# Side-chain replacements in a minibinder for YdaF

The target is the putative ribosomal N-acetyltransferase YdaF.

Target sequence: MLQLNFEPFPEFESERLIFTRTVSSDFPEVIRLRSDPETMKFIPRPYILTEQDALDHIANIDEKINALEGINWAIRIKNSTKLSGLAGHYRIQPEHFRAEIGYMLLPEYHGKGFMTEALQRLVTYGFEEMKLHSIEAVIDPRNDASEKVLIKNGFVKEAHFKENEYYNGEFIDSVVYSILNK

Starting binder sequence: GRRRTKWNFFDDDDDEQAMFNAIINSYVPDGMADEEKRVILTQMIPAIEAEIGEVKAVLAAETDREEQLAIRRVILILRQFNRMVKKRLRAL

All structures and effects on binding are computed, and none has been tested by experiment.

## Design 1: positions 9 and 87

The starting binder, the first parent, receives F to W at position 9 and K to D at position 87. Its predicted binding is judged equivalent, so the parent stays. The larger loop ring keeps target Y103 and trades G102 for I43 and M104. In helix 3, charge reversal removes the salt bridge to target D53. The pose also shifts, obscuring either replacement's own effect.

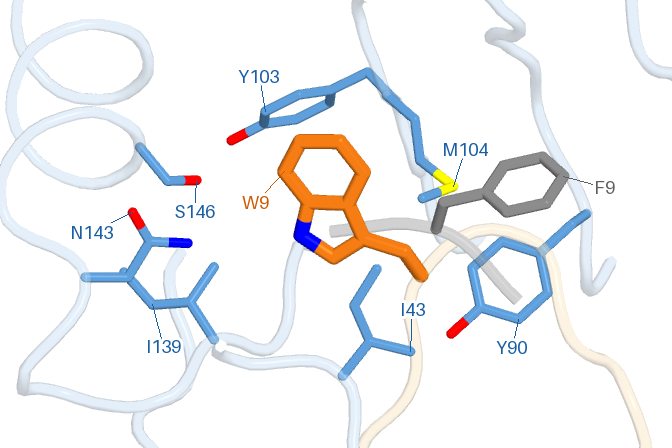
F to W at position 9, with the old side chain gray, the new one orange, and target residues, including I43, Y103 and M104, blue. These views use one predicted model apiece and draw its polar contacts as dashes; the text goes by what most predictions agree on, which may be fewer bonds.

## Design 2: position 10

According to the prediction, F to M at position 10 makes the binder no better or worse at holding the target. Phenylalanine rests against target Y90, while flexible methionine also reaches N72, L86, A87 and G102. Another hydrophobic side chain seems acceptable here, but the wider contact brings no advantage, and F10 stays.

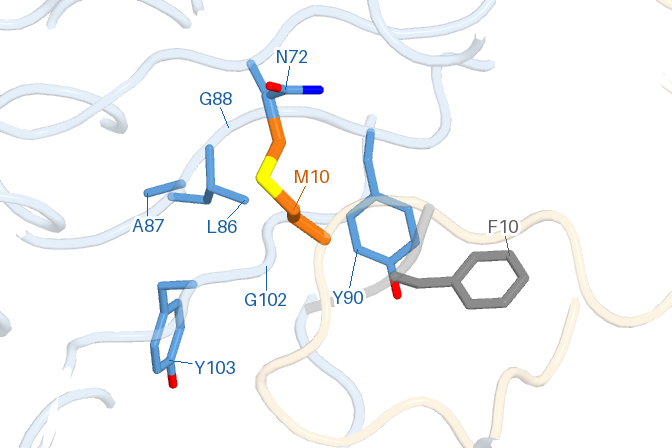
F to M at position 10, among target N72, L86, A87, Y90 and G102.

## Design 3: positions 3 and 73

Together, R to M at position 3 and R to L at position 73 appear neutral for modeled binding. In a shifted pose, binder residue 3 exchanges a backbone hydrogen bond to target R91 for contact with F161. Leucine still touches target E69 but cannot form arginine's salt bridge. Neither arginine seems essential, though both remain in the parent.

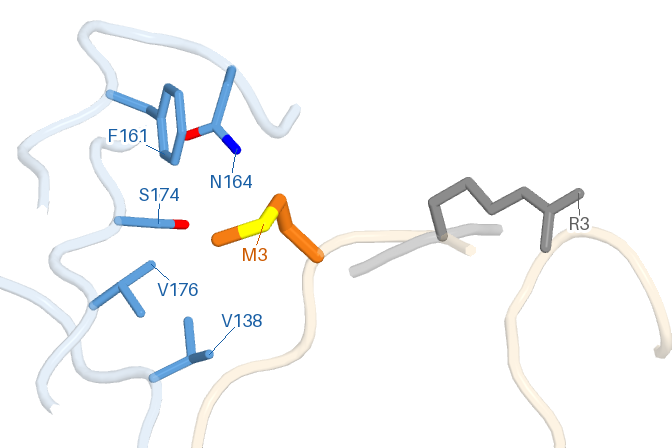
R to M at position 3 near target F161 and N164, with the old binder overlaid on the new pose.

## Design 4: position 12

The design with D to E at position 12 offers no predicted gain or loss and is set aside. Aspartate only grazes target R45 and K64, and glutamate grazes R45 alone. Lengthening a loosely engaged side chain while keeping its charge probably changes little.

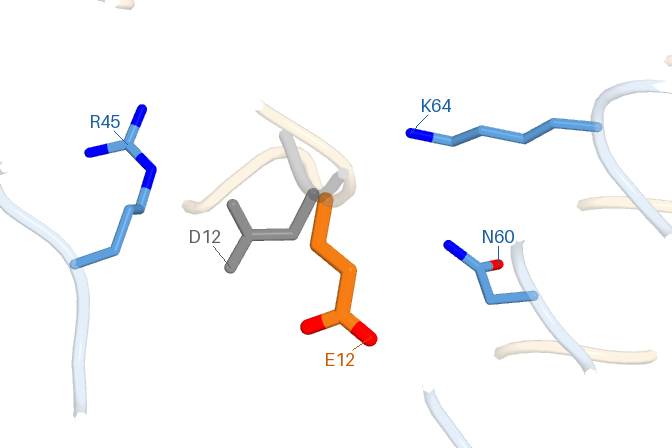
D to E at position 12, beside target R45, N60 and K64.

## Design 5: position 7

With W to G at position 7, the predicted affinity improves, and this design becomes the parent. Tryptophan lies against target P44, whereas glycine only brushes F42, I43, P44, V138 and I139. The contacts alone do not explain the gain. Removing the bulky ring may relieve crowding, or glycine may allow a backbone shape that seats neighboring loop residues better.

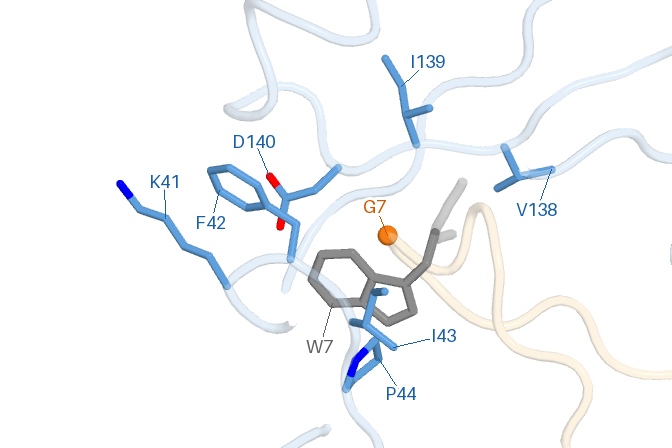
W to G at position 7, near target F42, I43, P44, V138 and I139.

## Design 6: positions 76 and 90

Replacing L to N at position 76 and R to H at position 90 greatly decreases the binder's predicted affinity, and the pair is dropped. In the parent, L76 lies against target E63, K64 and A67, and R90 forms salt bridges with target D53 and D56. The variant cannot be placed reliably, so its contacts are unknown. Losing nonpolar surface, positive charge or both could loosen helix 3.

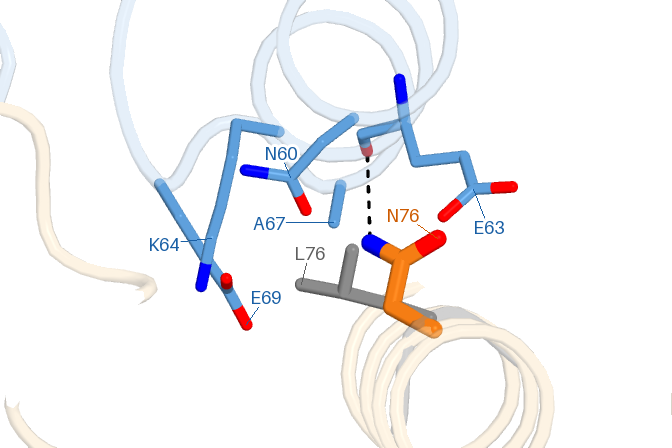
L to N at position 76, with target E63, K64 and A67.

## Design 7: positions 14 and 76

The design with D to F at position 14 and L to K at position 76 is judged equivalent to the parent in predicted binding and is not kept. Binder residue 14, in helix 1, trades a hydrogen bond to target N60 for packing against R45, P46 and Y167. Lysine retains target E63 and K64 and forms a salt bridge with E69. Its long hydrocarbon stem may stand in for leucine, although the two replacements could also offset each other.

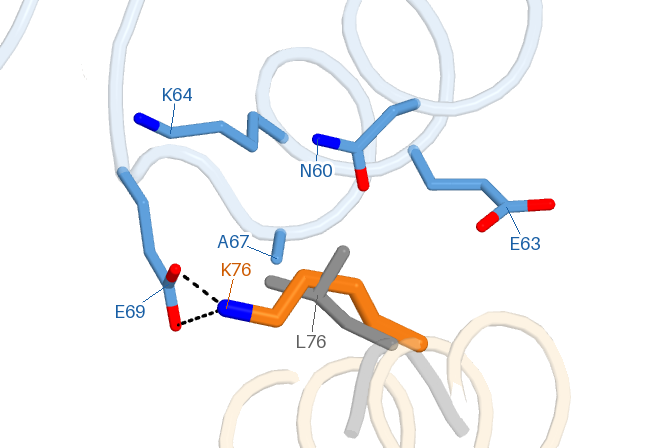
L to K at position 76, with target E63, K64 and E69.

## Design 8: position 90

The prediction is that R to S at position 90 makes the binder worse at holding the target, so arginine stays. It touches target Q52 and pairs with D53 and D56, while serine makes no lasting contact. This single replacement suggests that the acidic patch favors a long, positive side chain. The loss is smaller than in design 6, where position 76 also changes.

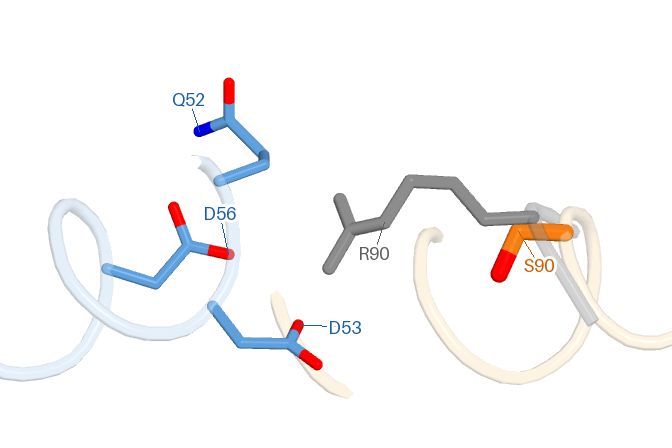
R to S at position 90, opposite target Q52, D53 and D56.

## Design 9: positions 10 and 83

Combining F to W at position 10 with R to H at position 83 appears to compromise modeled binding severely, and neither is retained. The parent's F10 nestles among target L86, A87, Y90, G102, Y103 and M104, while its R83 lies along target D56 and N60. No dependable pose emerges for the variant. Tryptophan may be too large or histidine too short, but their effects cannot be separated.

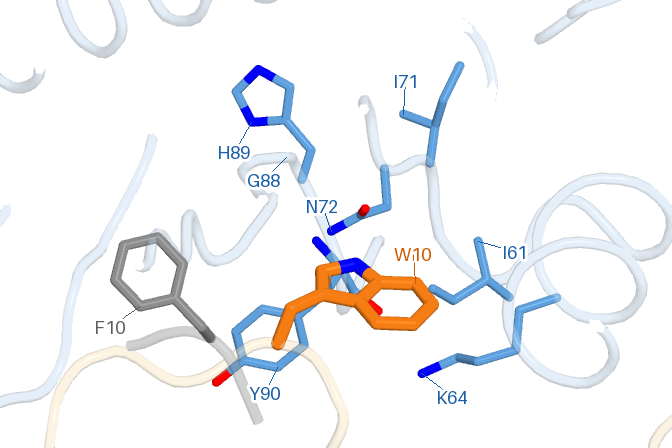
F to W at position 10, among target I61, I71, N72 and Y90.

## Design 10: position 6

The replacement K to Y at position 6 brings neither gain nor loss in predicted binding, leaving the parent in place. Lysine forms a salt bridge with target D140, touches I172 and hydrogen-bonds to the backbone of D173. The pose shifts, and tyrosine meets target H110, M115, A145 and V149 instead. This packing may compensate for the lost polar contacts.

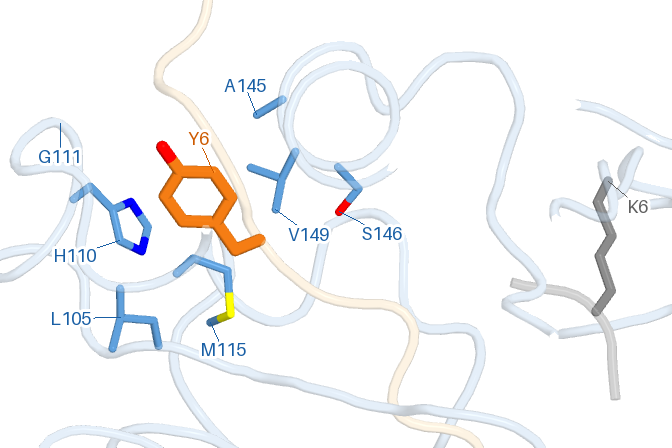
K to Y at position 6 near target H110, M115, A145 and V149, with the old binder overlaid on the new pose.

## Design 11: position 65

For R to F at position 65, the predicted affinity improves greatly, making this design the parent. Arginine, in helix 3, hydrogen-bonds to the backbone of target L4. Phenylalanine instead fits against target M1, Q3, L4 and L68, and covering this largely nonpolar patch probably explains the gain. Nearby, binder E66 gains contact with target M1, and binder L69 with target P94. The improvement comes despite lost salt bridges to target E63 and D53.

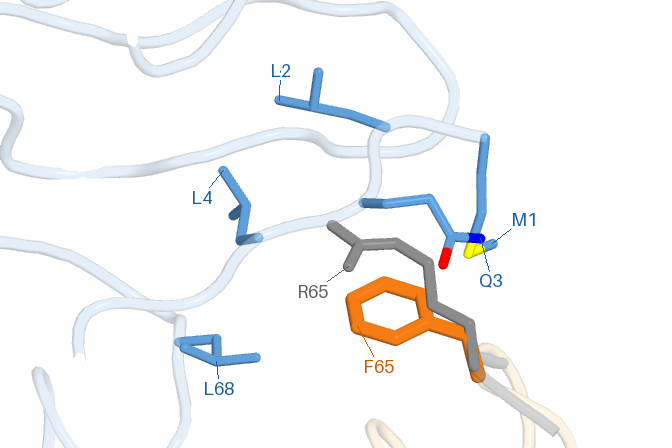
R to F at position 65 near target M1, Q3, L4 and L68, with the old binder overlaid on the new pose.

## Design 12: positions 6 and 65

Introducing K to R at position 6 and F to R at position 65 sharply decreases the computed affinity, so the parent stands. In a shifted pose, binder R6 pairs with target E100 and E136 in place of E165. Binder R65 hydrogen-bonds to target Q3 and the L4 backbone but lacks the ring's packing. Since this reverses design 11, position 65 is the likely main cause, though position 6 may contribute.

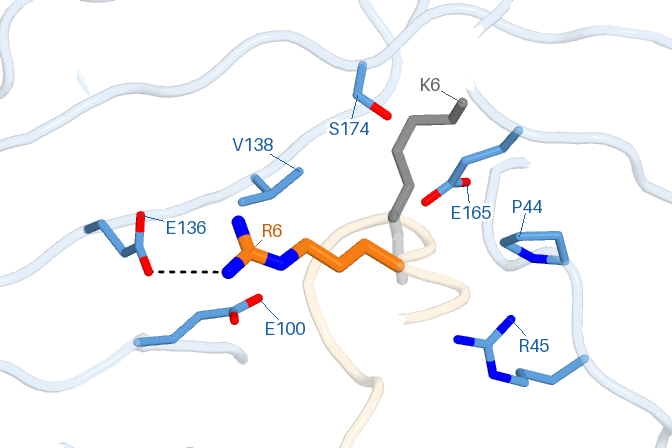
K to R at position 6, among target E100, E136, V138 and E165.

## Design 13: positions 5 and 79

Compared with the parent, the design with T to Y at position 5 and R to K at position 79 has equivalent predicted binding and is set aside. Threonine hydrogen-bonds to target R45 and touches E165, whereas tyrosine only skims the surface around F42 and Y90. Lysine preserves both arginine's charge and its contact with target E63. The threonine contacts seem dispensable in this setting.

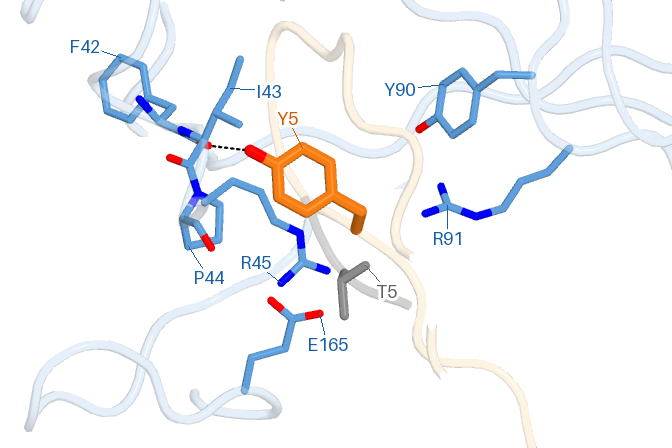
T to Y at position 5, near target F42, R45, Y90 and E165.

## Design 14: position 6

In the model, K to P at position 6 leaves the binder no better or worse at holding the target, and lysine stays. Its salt bridge to target E165 and hydrogen bond to the D173 backbone disappear. As with tyrosine, the pose shifts, bringing proline against target H110, M115 and A145. The loop may have more than one comparable way to settle.

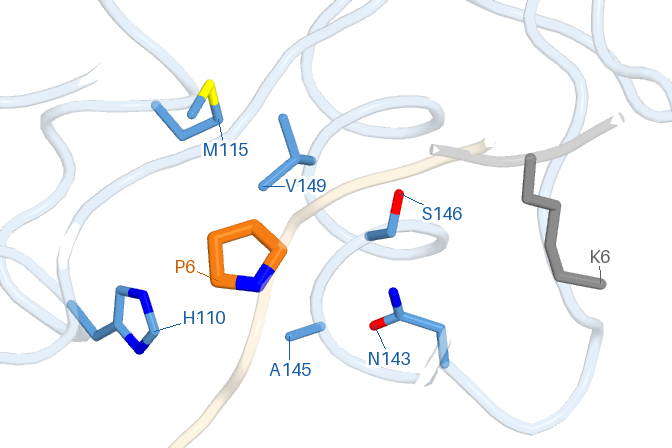
K to P at position 6 near target H110, M115 and A145, with the old binder overlaid on the new pose.

## Design 15: position 26

The replacement S to A at position 26 appears neutral for predicted binding and is not carried forward. Neither side chain maintains contact with the target from this site in helix 1, so the hydroxyl probably contributes little to the interface.

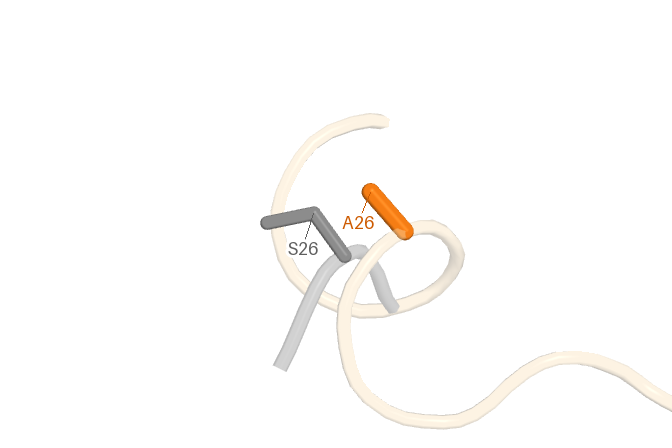
S to A at position 26, with no target residue close enough to draw.

## Design 16: positions 12 and 79

The design with D to V at position 12 and R to S at position 79 is one to keep, with better predicted binding. Valine gives up aspartate's hydrogen bond to target N60 and salt bridge with K64, making only glancing contact. Serine, like arginine, touches target E63. Meanwhile, binder K6 gains contact with target V138, binder F10 with target I71, and the backbone of binder F9 hydrogen-bonds to target H57. The loop may sit better, but neither replacement can be credited alone.

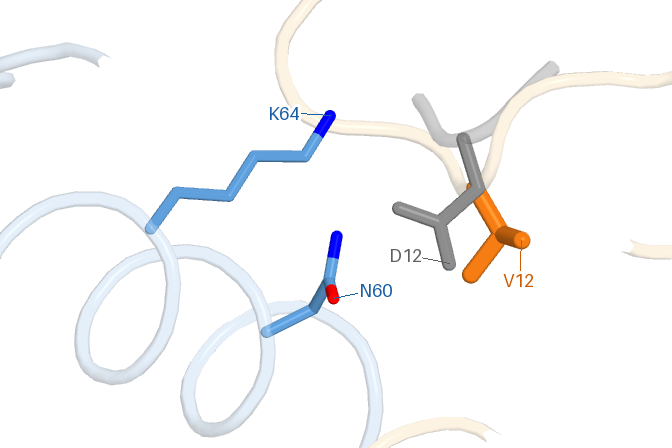
D to V at position 12, beside target N60 and K64.

## The resulting binder

Design 16 is the best overall, with far better predicted binding than the start. It carries W to G at position 7, D to V at position 12, R to F at position 65 and R to S at position 79.

Final binder sequence: GRRRTKGNFFDVDDDEQAMFNAIINSYVPDGMADEEKRVILTQMIPAIEAEIGEVKAVLAAETDFEEQLAIRRVILILSQFNRMVKKRLRAL

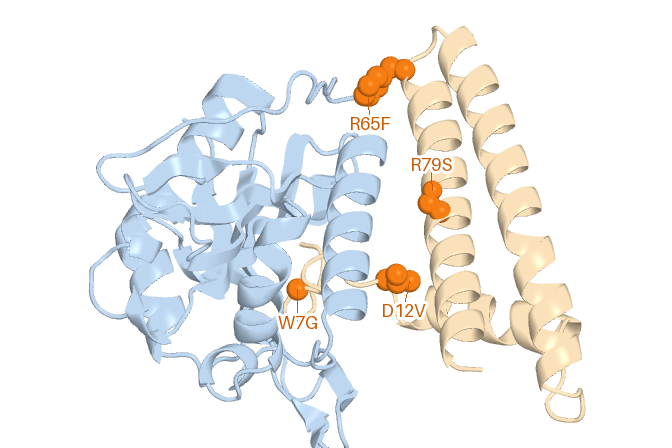
The final complex, with the target pale blue, the binder pale orange and side chains that differ from the start as orange spheres.

## What YdaF wants from a binder

The predictions favor an interface carried by the binder's N-terminal loop and helix 3. On the helix, the clearest preferences are a nonpolar ring at position 65, against target M1, L4 and L68, and a long, positive side chain at position 90, near target D56. Between them, leucine at position 76 and arginine at position 83 lie along a target helix, though the evidence for both comes only from paired replacements.

In the loop, the predictions favor glycine over tryptophan at position 7. Hydrophobic side chains at positions 9 and 10 fit around target Y103 and Y90, respectively, with phenylalanine sufficient at both. Position 6 accepts varied chemistry, but with changes of pose. Valine at position 12 and serine at position 79 are favored as a pair.

The predictions argue against arginine at position 65, serine at position 90, and the binder combinations N76 with H90 and W10 with H83. Extra contacts alone are a poor guide to predicted affinity: methionine at position 10 touches more of the target without benefit, while glycine at position 7 gives up packing and improves the design.